A glutamine on a short loop between two strands marked one end of the binding site on this bacterial ArsR family transcriptional regulator. From there the site ran across the strands to a helical surface of mixed polar and nonpolar residues.

Target sequence: MDADKPICGRLPDSQFVELAVEVFGMLADATRVRIILALRDAGELSVNHLADILDKQPAAVSQHLAKLRLARIVATRQDGQRVFYRLENEHASRLVTDAIFQAEHSLGGTPRHHHASATAETEASA

Starting minibinder, 68 residues: LGYDLDAVRARLSLDQRELFDFFREDYEDAMRELEEAGGTHPDARDEFELRESILATYIKEVLAEIAQ

Predicted structure:
């Protein structure tokens, strides 16, 4: 597991590829994608608020939130007796946004307000 | 909750145990917070019931997977 740290221009170690696959696995769920987008837009939300936004039962949303929290995609903040969720950082929301842009191109539509953040570090260390 | 949590945990894979332990800790934390709030605080009660529901749902799901 102590693979060499990647150096600019080198093929990433297999452990980082495997970790990236786990991130994609976590994002491969419509409910989790919608959670990430809702948190990006609102900043922080409770489980009940997310459930209302997504038109889903709180228990179902909670299971997804726990998976996202375990994967360190979301974090919690406790305010008194209530728990609120937020994104840990911008990376998951950027990945989700890019996936949505890709999906829109597959349907042949021209996305409005397209943020083709070509700043993606395409470290094509293939 | 109606389950022997240690017995359930013993049947889980390593990946399932990781998530189970996460839900179990949240459930146990919410129980402690409800007791510290006097056992009747509405928000603490709501959080406890929510975290209990999460753990119970996960247990049903993983036991169904094992049974297949």
């Amino acid at each position: 597991m102590d693979a060499d740290k990647p150096i600019c221009g080198r093929l990433p170690d297999s452990q980082f590829v495997e970790l990236a696959v786990e991130v994609f696995g976590m994002l491969a769920d419509a409910t989790r994608v919608r959670i990430i987008l809702a948190l990006r837009d609102a900043g922080e939300l409770s489980v009940n608020h997310l459930a209302d936004i997504l038109d889903k039962q709180p228990a179902a949303v909670s299971q997804h939130l726990a998976k996202l929290r375990l994967a360190r995609i979301v974090a919690t903040r406790q305010d008194g007796q209530r728990v609120f969720y937020r994104l840990e950082n911008e990376h998951a929301s950027r990945l989700v946004t890019d996936a949505i842009f890709q999906a829109e191109h597959s349907l042949g539509g021209t996305p409005r307000h397209h943020h083709a953040s070509a700043t993606a570090e395409t470290e094509a260390s293939a | 909750l109606g389950y022997d949590l240690d017995a359930v945990r013993a049947r889980l894979s390593l990946d399932q145990r990781e998530l189970f332990d996460f839900f179990r800790e949240d459930y146990e934390d919410a129980m402690r917070e409800l007791e510290e709030a006097g056992g009747t605080h509405p928000d603490a009660r709501d959080e406890f019931e929510l975290r209990e529901s999460i753990l119970a749902t996960y247990i049903k799901e993983v036991l169904a997977e094992i049974a297949q």

Every structure here was predicted, and every verdict on binding came from computed assessments of those interfaces, with nothing measured.

At the start, that glutamine, target Gln81, lay against binder His41, Asp43 and Ala44. The binder's third helix continued past target Val47, Ser62 and Gln63, while its second helix covered target Ala66, Lys67, Arg69 and Leu70. Each candidate made one replacement in the current lead, initially the starting binder.

## Candidate 1: p.Ile54His

The replacement p.Ile54His gave a predicted loss. Ile54, on the binder's third helix, had rested against target Ser62. The histidine variant could not be placed reliably, so a poor fit for the polar ring was only an inference.

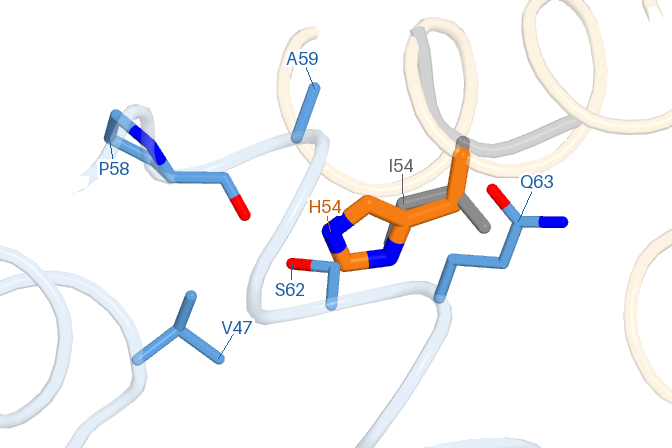
The p.Ile54His variant on the earlier pose near target Ala59, Ser62 and Gln63, with the old side chain gray, the new one orange and target residues blue. Each close-up shows one of several predicted models, with close polar atoms joined by dashes; the text goes by what most predictions agree on, which may be fewer bonds.

## Candidate 2: p.Ile54Met

At the same position, p.Ile54Met underperformed in silico. Methionine kept the nonpolar character but yielded no dependable pose. Together with histidine, it suggested that the surface at target Ser62 suited the compact, branched shape of isoleucine.

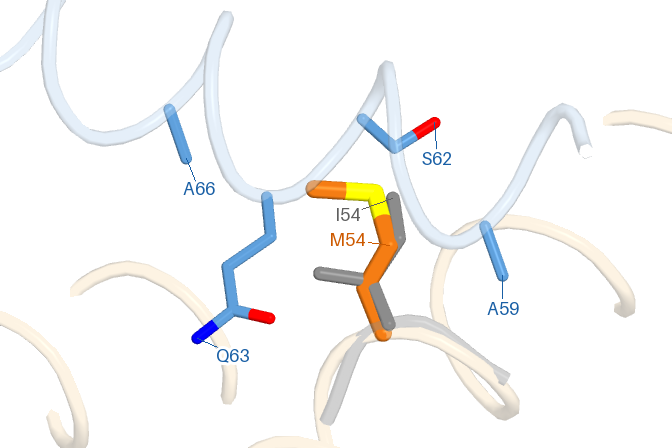
The p.Ile54Met variant laid onto the earlier pose, beside target Ser62 and Gln63.

## Candidate 3: p.Leu19Phe

A predicted loss followed p.Leu19Phe on the second helix. Binder Leu19 had lain against target Lys67 and Leu70. The variant's placement was uncertain, though a rigid aromatic ring may have been too bulky for that patch.

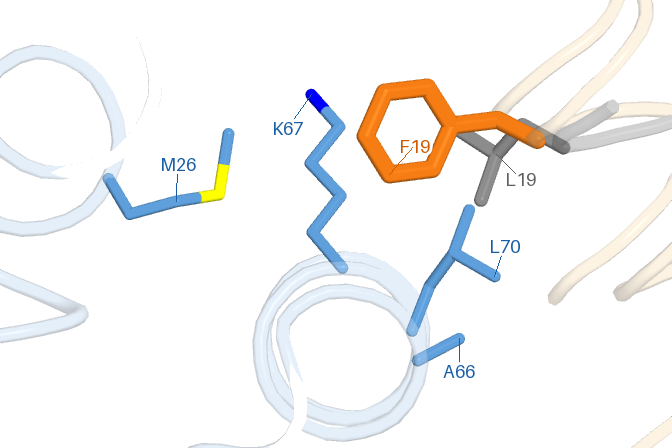
Close-up of p.Leu19Phe with target Ala66, Lys67 and Leu70.

## Candidate 4: p.Asp43Thr

With p.Asp43Thr, the binder underperformed the current lead in silico. Asp43, early in the third helix, had contacted target Gln81 and formed a salt bridge with target Arg82. No reliable complex emerged, but neutral threonine could not supply that charge pairing, a plausible cause.

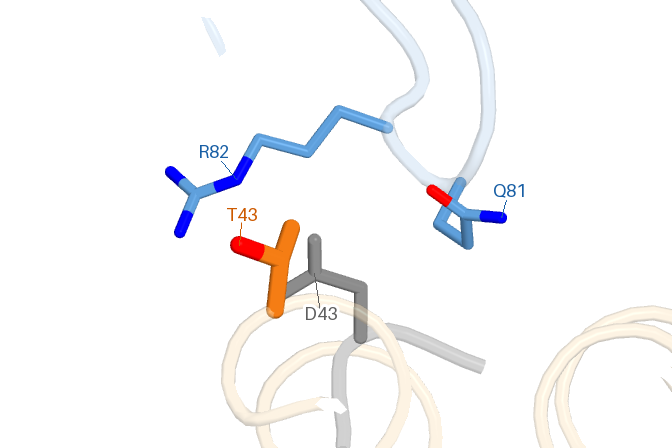
The p.Asp43Thr replacement beside target Gln81 and Arg82.

## Candidate 5: p.Glu47Tyr

Introducing p.Glu47Tyr brought a predicted loss. Glu47 on the binder's third helix had only grazed target Gln81, Arg82 and Val83. Such light contact did not explain the result, and the aromatic variant had no trustworthy pose.

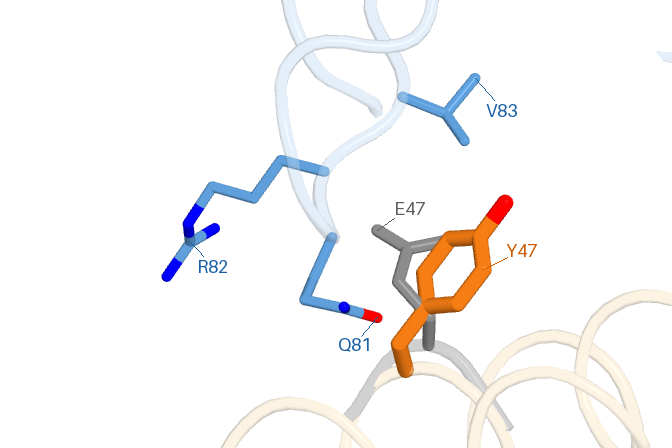
The p.Glu47Tyr variant overlaid on the earlier pose, with target Gln81, Arg82 and Val83.

## Candidate 6: p.Glu47Ser

The smaller replacement p.Glu47Ser also underperformed in silico, and its docking remained unresolved. Since large and small neutral residues both fell short, the glutamate's negative charge near target Arg82 may have mattered, even without a salt bridge.

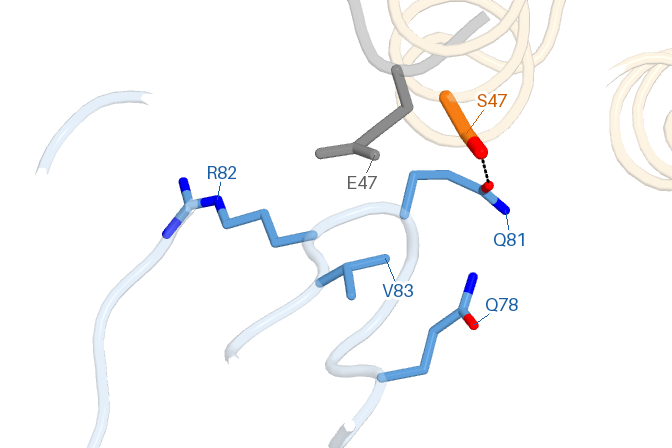
Close-up of p.Glu47Ser with target Gln81, Arg82 and Val83.

## Candidate 7: p.Tyr58Asn

For p.Tyr58Asn, the result was a predicted loss. Tyr58, late in the binder's third helix, had brushed target Gln63. Asparagine offered less reach and surface, but with no settled pose the cause stayed unclear.

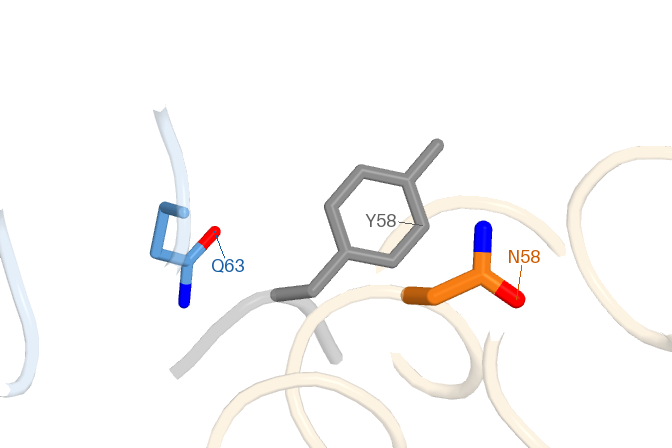
The p.Tyr58Asn replacement near target Gln63.

## Candidate 8: p.Leu19Ile

The replacement p.Leu19Ile produced a large predicted gain and entered the current lead. Leucine had contacted target Lys67 and Leu70, whereas isoleucine met Ala66 and Lys67. Elsewhere, binder Asp43 stopped packing against target Arg82 but kept its salt bridge. Isoleucine matches leucine in size and branches closer to the backbone, so a better shape match with the target helix seemed the likely explanation.

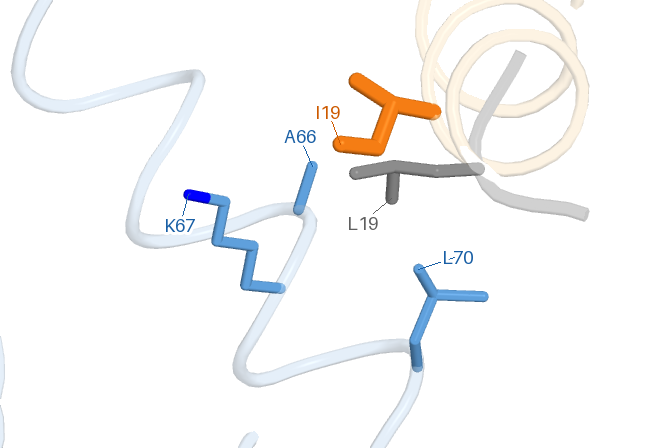
Close-up of p.Leu19Ile with target Ala66, Lys67 and Leu70.

## Candidate 9: p.Asp43Phe

Against the lead now carrying Ile19, p.Asp43Phe underperformed heavily in silico. It removed the carboxylate paired with target Arg82 and put a bulky ring where aspartate had met target Gln81. The pose was uncertain, but the result agreed with the threonine variant in suggesting a need for negative charge.

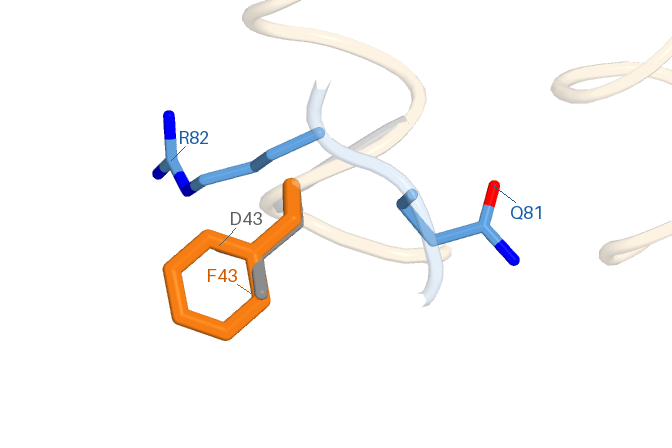
The p.Asp43Phe variant set onto the earlier pose, beside target Gln81 and Arg82.

## Candidate 10: p.Arg51Glu

Reversing a charge through p.Arg51Glu caused a large predicted loss. In the current lead, Arg51 on the third helix hydrogen-bonded to target Tyr85. Glutamate is shorter and lacks arginine's donor groups, so that link may have broken, although no reliable pose was available to confirm it.

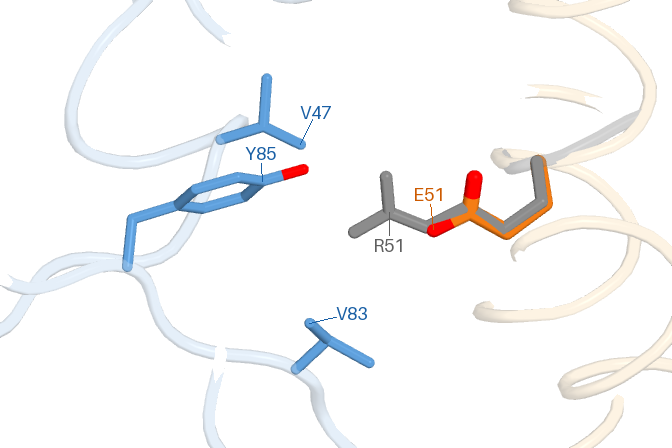
The p.Arg51Glu variant on the earlier pose, with target Val47, Val83 and Tyr85.

## Candidate 11: p.Glu33Arg

The candidate bearing p.Glu33Arg far outperformed the current lead in silico and took its place. Glu33 on the second helix had only skimmed target Gln78 and Gln81, while arginine settled against Gln78. Its longer side chain probably reached the strand more easily, though the reversed charge could also have contributed.

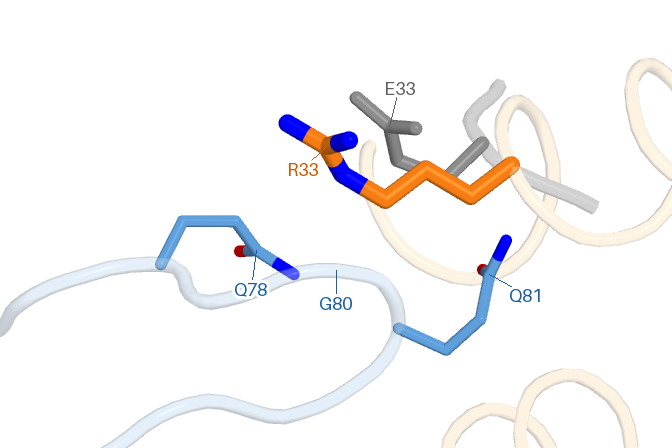
Close-up of p.Glu33Arg with target Gln78, Gly80 and Gln81.

## Candidate 12: p.Glu47Asp

Made alongside Ile19 and Arg33, p.Glu47Asp led to a large predicted loss. Binder Glu47 had still made only marginal contact with target Gln81, Arg82 and Val83, and the variant could not be positioned with confidence. Aspartate kept the charge on a shorter chain, implying that charge alone was insufficient. Reach, or glutamate's greater tendency to form helices, may also have counted.

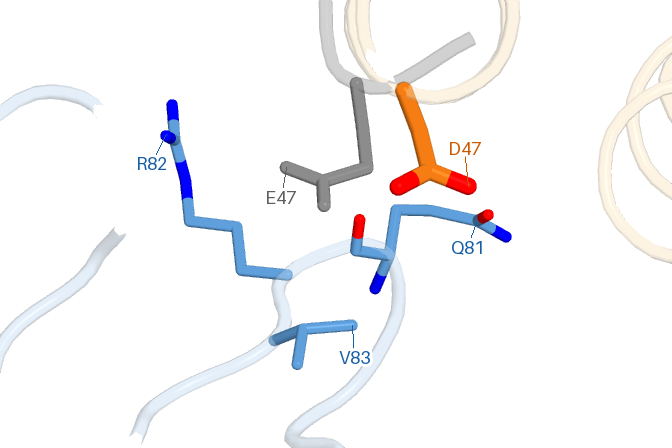
The p.Glu47Asp replacement near target Gln81, Arg82 and Val83.

## Candidate 13: p.Ala44Leu

In silico, p.Ala44Leu underperformed by a wide margin. Leucine touched target Gln81 as alanine had, but the salt bridge from binder Asp43 to target Arg82 disappeared, along with the hydrogen bond from binder Arg51 to target Tyr85. Extra bulk against the loop may have nudged the third helix away from these partners.

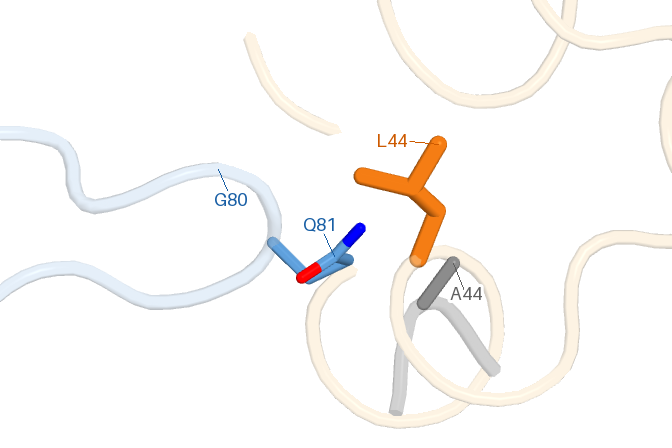
Close-up of p.Ala44Leu with target Gly80 and Gln81.

## Candidate 14: p.Tyr58Val

A large predicted loss accompanied p.Tyr58Val. By now binder Tyr58 rested against target Gln63. Valine did too, and binder Ile54 even gained contact with target Ala59, so the contacts did not account for the loss. Valine's smaller surface or weaker helix preference might have.

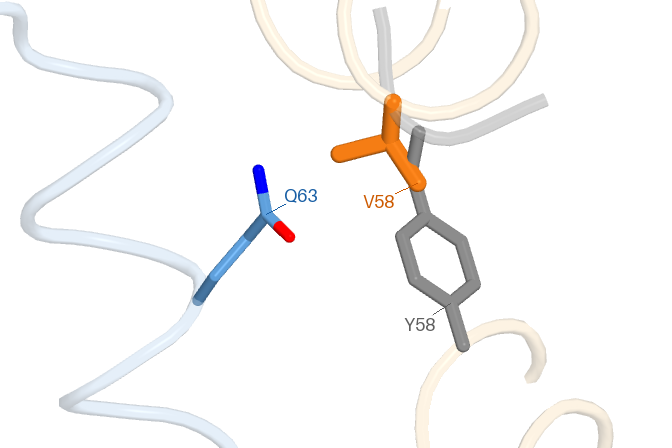
The p.Tyr58Val replacement beside target Gln63.

## Candidate 15: p.Phe22Trp

The p.Phe22Trp candidate fell far behind in silico. Phe22 on the second helix had covered target Ala66, Arg69 and Leu70, and tryptophan retained only Arg69 and Leu70. Binder Leu50 also left target Val47, and binder Arg51 lost its hydrogen bond to target Tyr85. The larger ring possibly acted as a wedge, disturbing contacts made by the neighbouring helix.

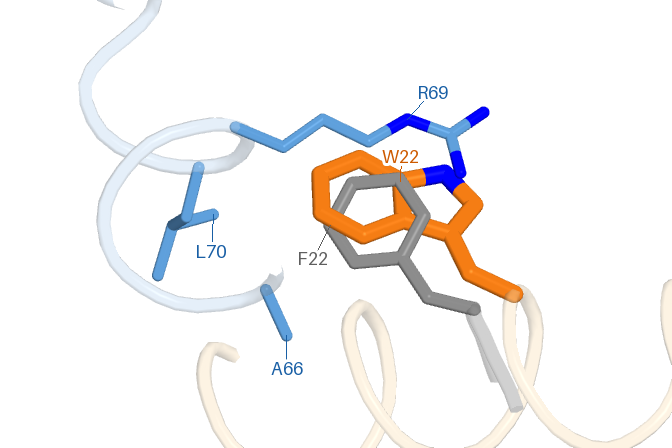
Close-up of p.Phe22Trp with target Ala66, Arg69 and Leu70.

## Candidate 16: p.Phe22Val

Shrinking the same side chain with p.Phe22Val gave a predicted gain, and Val22 joined Ile19 and Arg33 in the current lead. Valine stayed against target Ala66 and Leu70 while giving up Arg69. Read alongside tryptophan, this suggested that a compact fit on the nonpolar residues mattered more than broad aromatic coverage.

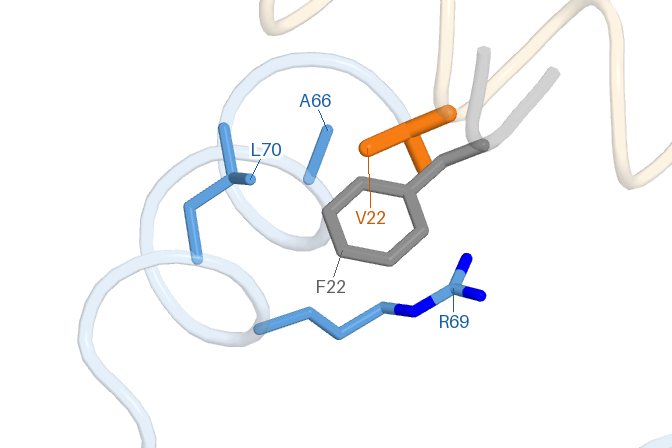
The p.Phe22Val replacement with target Ala66, Arg69 and Leu70.

## Candidate 17: p.Asp26Asn

The replacement p.Asp26Asn underperformed in silico. Asp26 on the second helix had formed a salt bridge with target Arg69, whereas neutral asparagine merely brushed target Tyr85. Binder Glu25 took over the pairing with Arg69, but binder Glu47 lost its packing against target Val83, and binder Arg51 its hydrogen bond to Tyr85. The substitute bridge apparently did not preserve the same alignment.

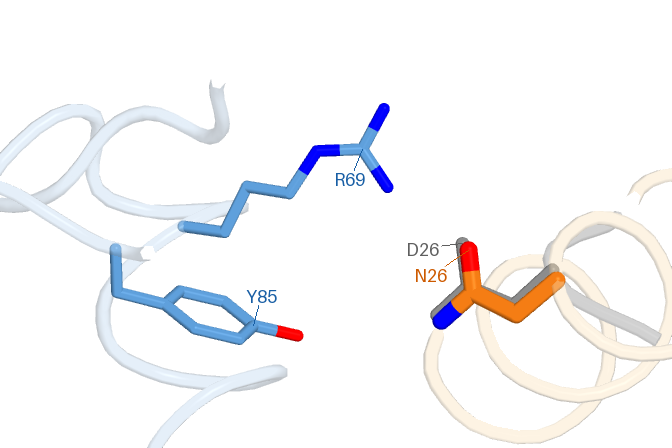
Close-up of p.Asp26Asn with target Arg69 and Tyr85.

## Candidate 18: p.Glu47Lys

With p.Glu47Lys came a large predicted loss. Binder Glu47 lay against target Val83 in the current lead, and the lysine variant had no dependable placement. Repulsion from target Arg82 was plausible, consistent with a position that preferred both the charge and the length of glutamate.

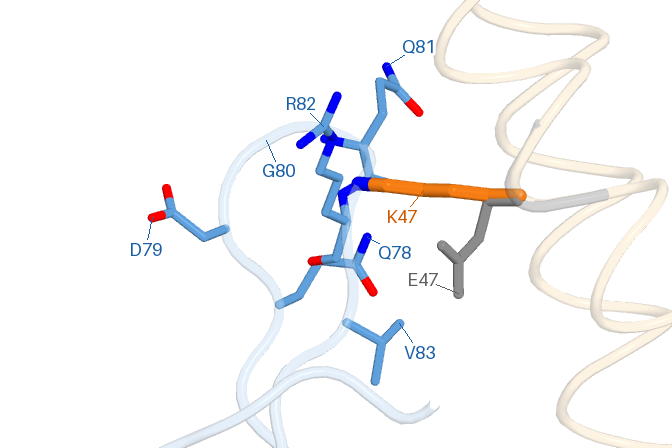
The p.Glu47Lys variant laid onto the earlier pose, near target Gln81, Arg82 and Val83.

## Candidate 19: p.Tyr58Gln

The p.Tyr58Gln candidate underperformed the current lead in silico. Glutamine exchanged tyrosine's packing against target Gln63 for a hydrogen bond to it. Such bonds compete with water, and the asparagine and valine results likewise suggested that the aromatic ring was worth keeping.

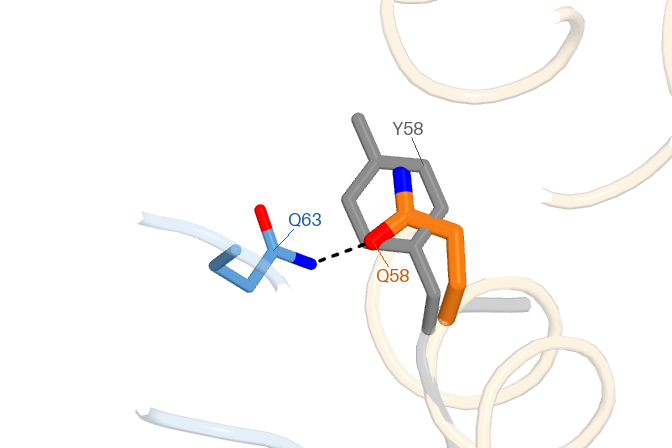
The p.Tyr58Gln replacement beside target Gln63.

## The resulting design and the target's preferences

The best design overall was candidate 16, p.Leu19Ile/p.Phe22Val/p.Glu33Arg, which far outperformed the start in silico and had a confidently predicted interface.

Final sequence: LGYDLDAVRARLSLDQREIFDVFREDYEDAMRRLEEAGGTHPDARDEFELRESILATYIKEVLAEIAQ

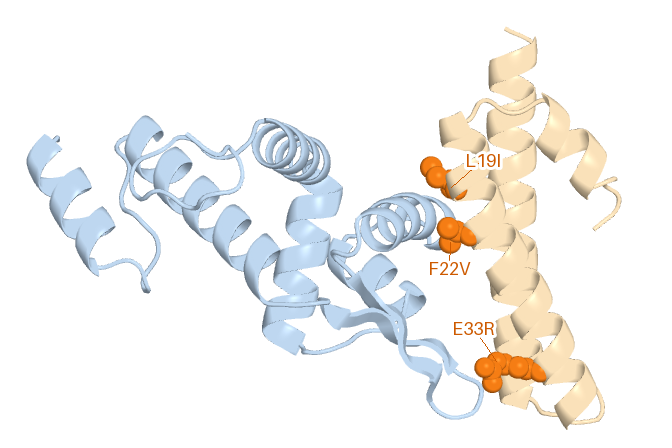
The final complex, with the target pale blue, the binder pale orange and the side chains of p.Leu19Ile/p.Phe22Val/p.Glu33Arg as orange spheres.

On the target's helical surface, the predictions favored compact, branched nonpolar side chains: binder Ile19 against Lys67, Val22 against Ala66 and Leu70, and Ile54 against Ser62. They also favored aromatic Tyr58 against target Gln63 and acidic Asp26 opposite target Arg69. Binder Phe23, Leu50, Thr57 and Glu61 completed this surface, and His41 touched the target loop, but none of these was varied.

Along the strands and loop, the models preferred binder Asp43 paired with target Arg82 and a small Ala44 against target Gln81. Long charged side chains suited the rest, with binder Arg33 reaching target Gln78, Glu47 lying on target Val83 and Arg51 hydrogen-bonding to target Tyr85.

The predictions argued against added bulk at binder positions 19, 22 and 44, removing the acids at 26 and 43, and reversing the charge at 51. Nothing tried matched Glu47, Ile54 or Tyr58, even though Glu47 and Tyr58 had scarcely met the target at the start.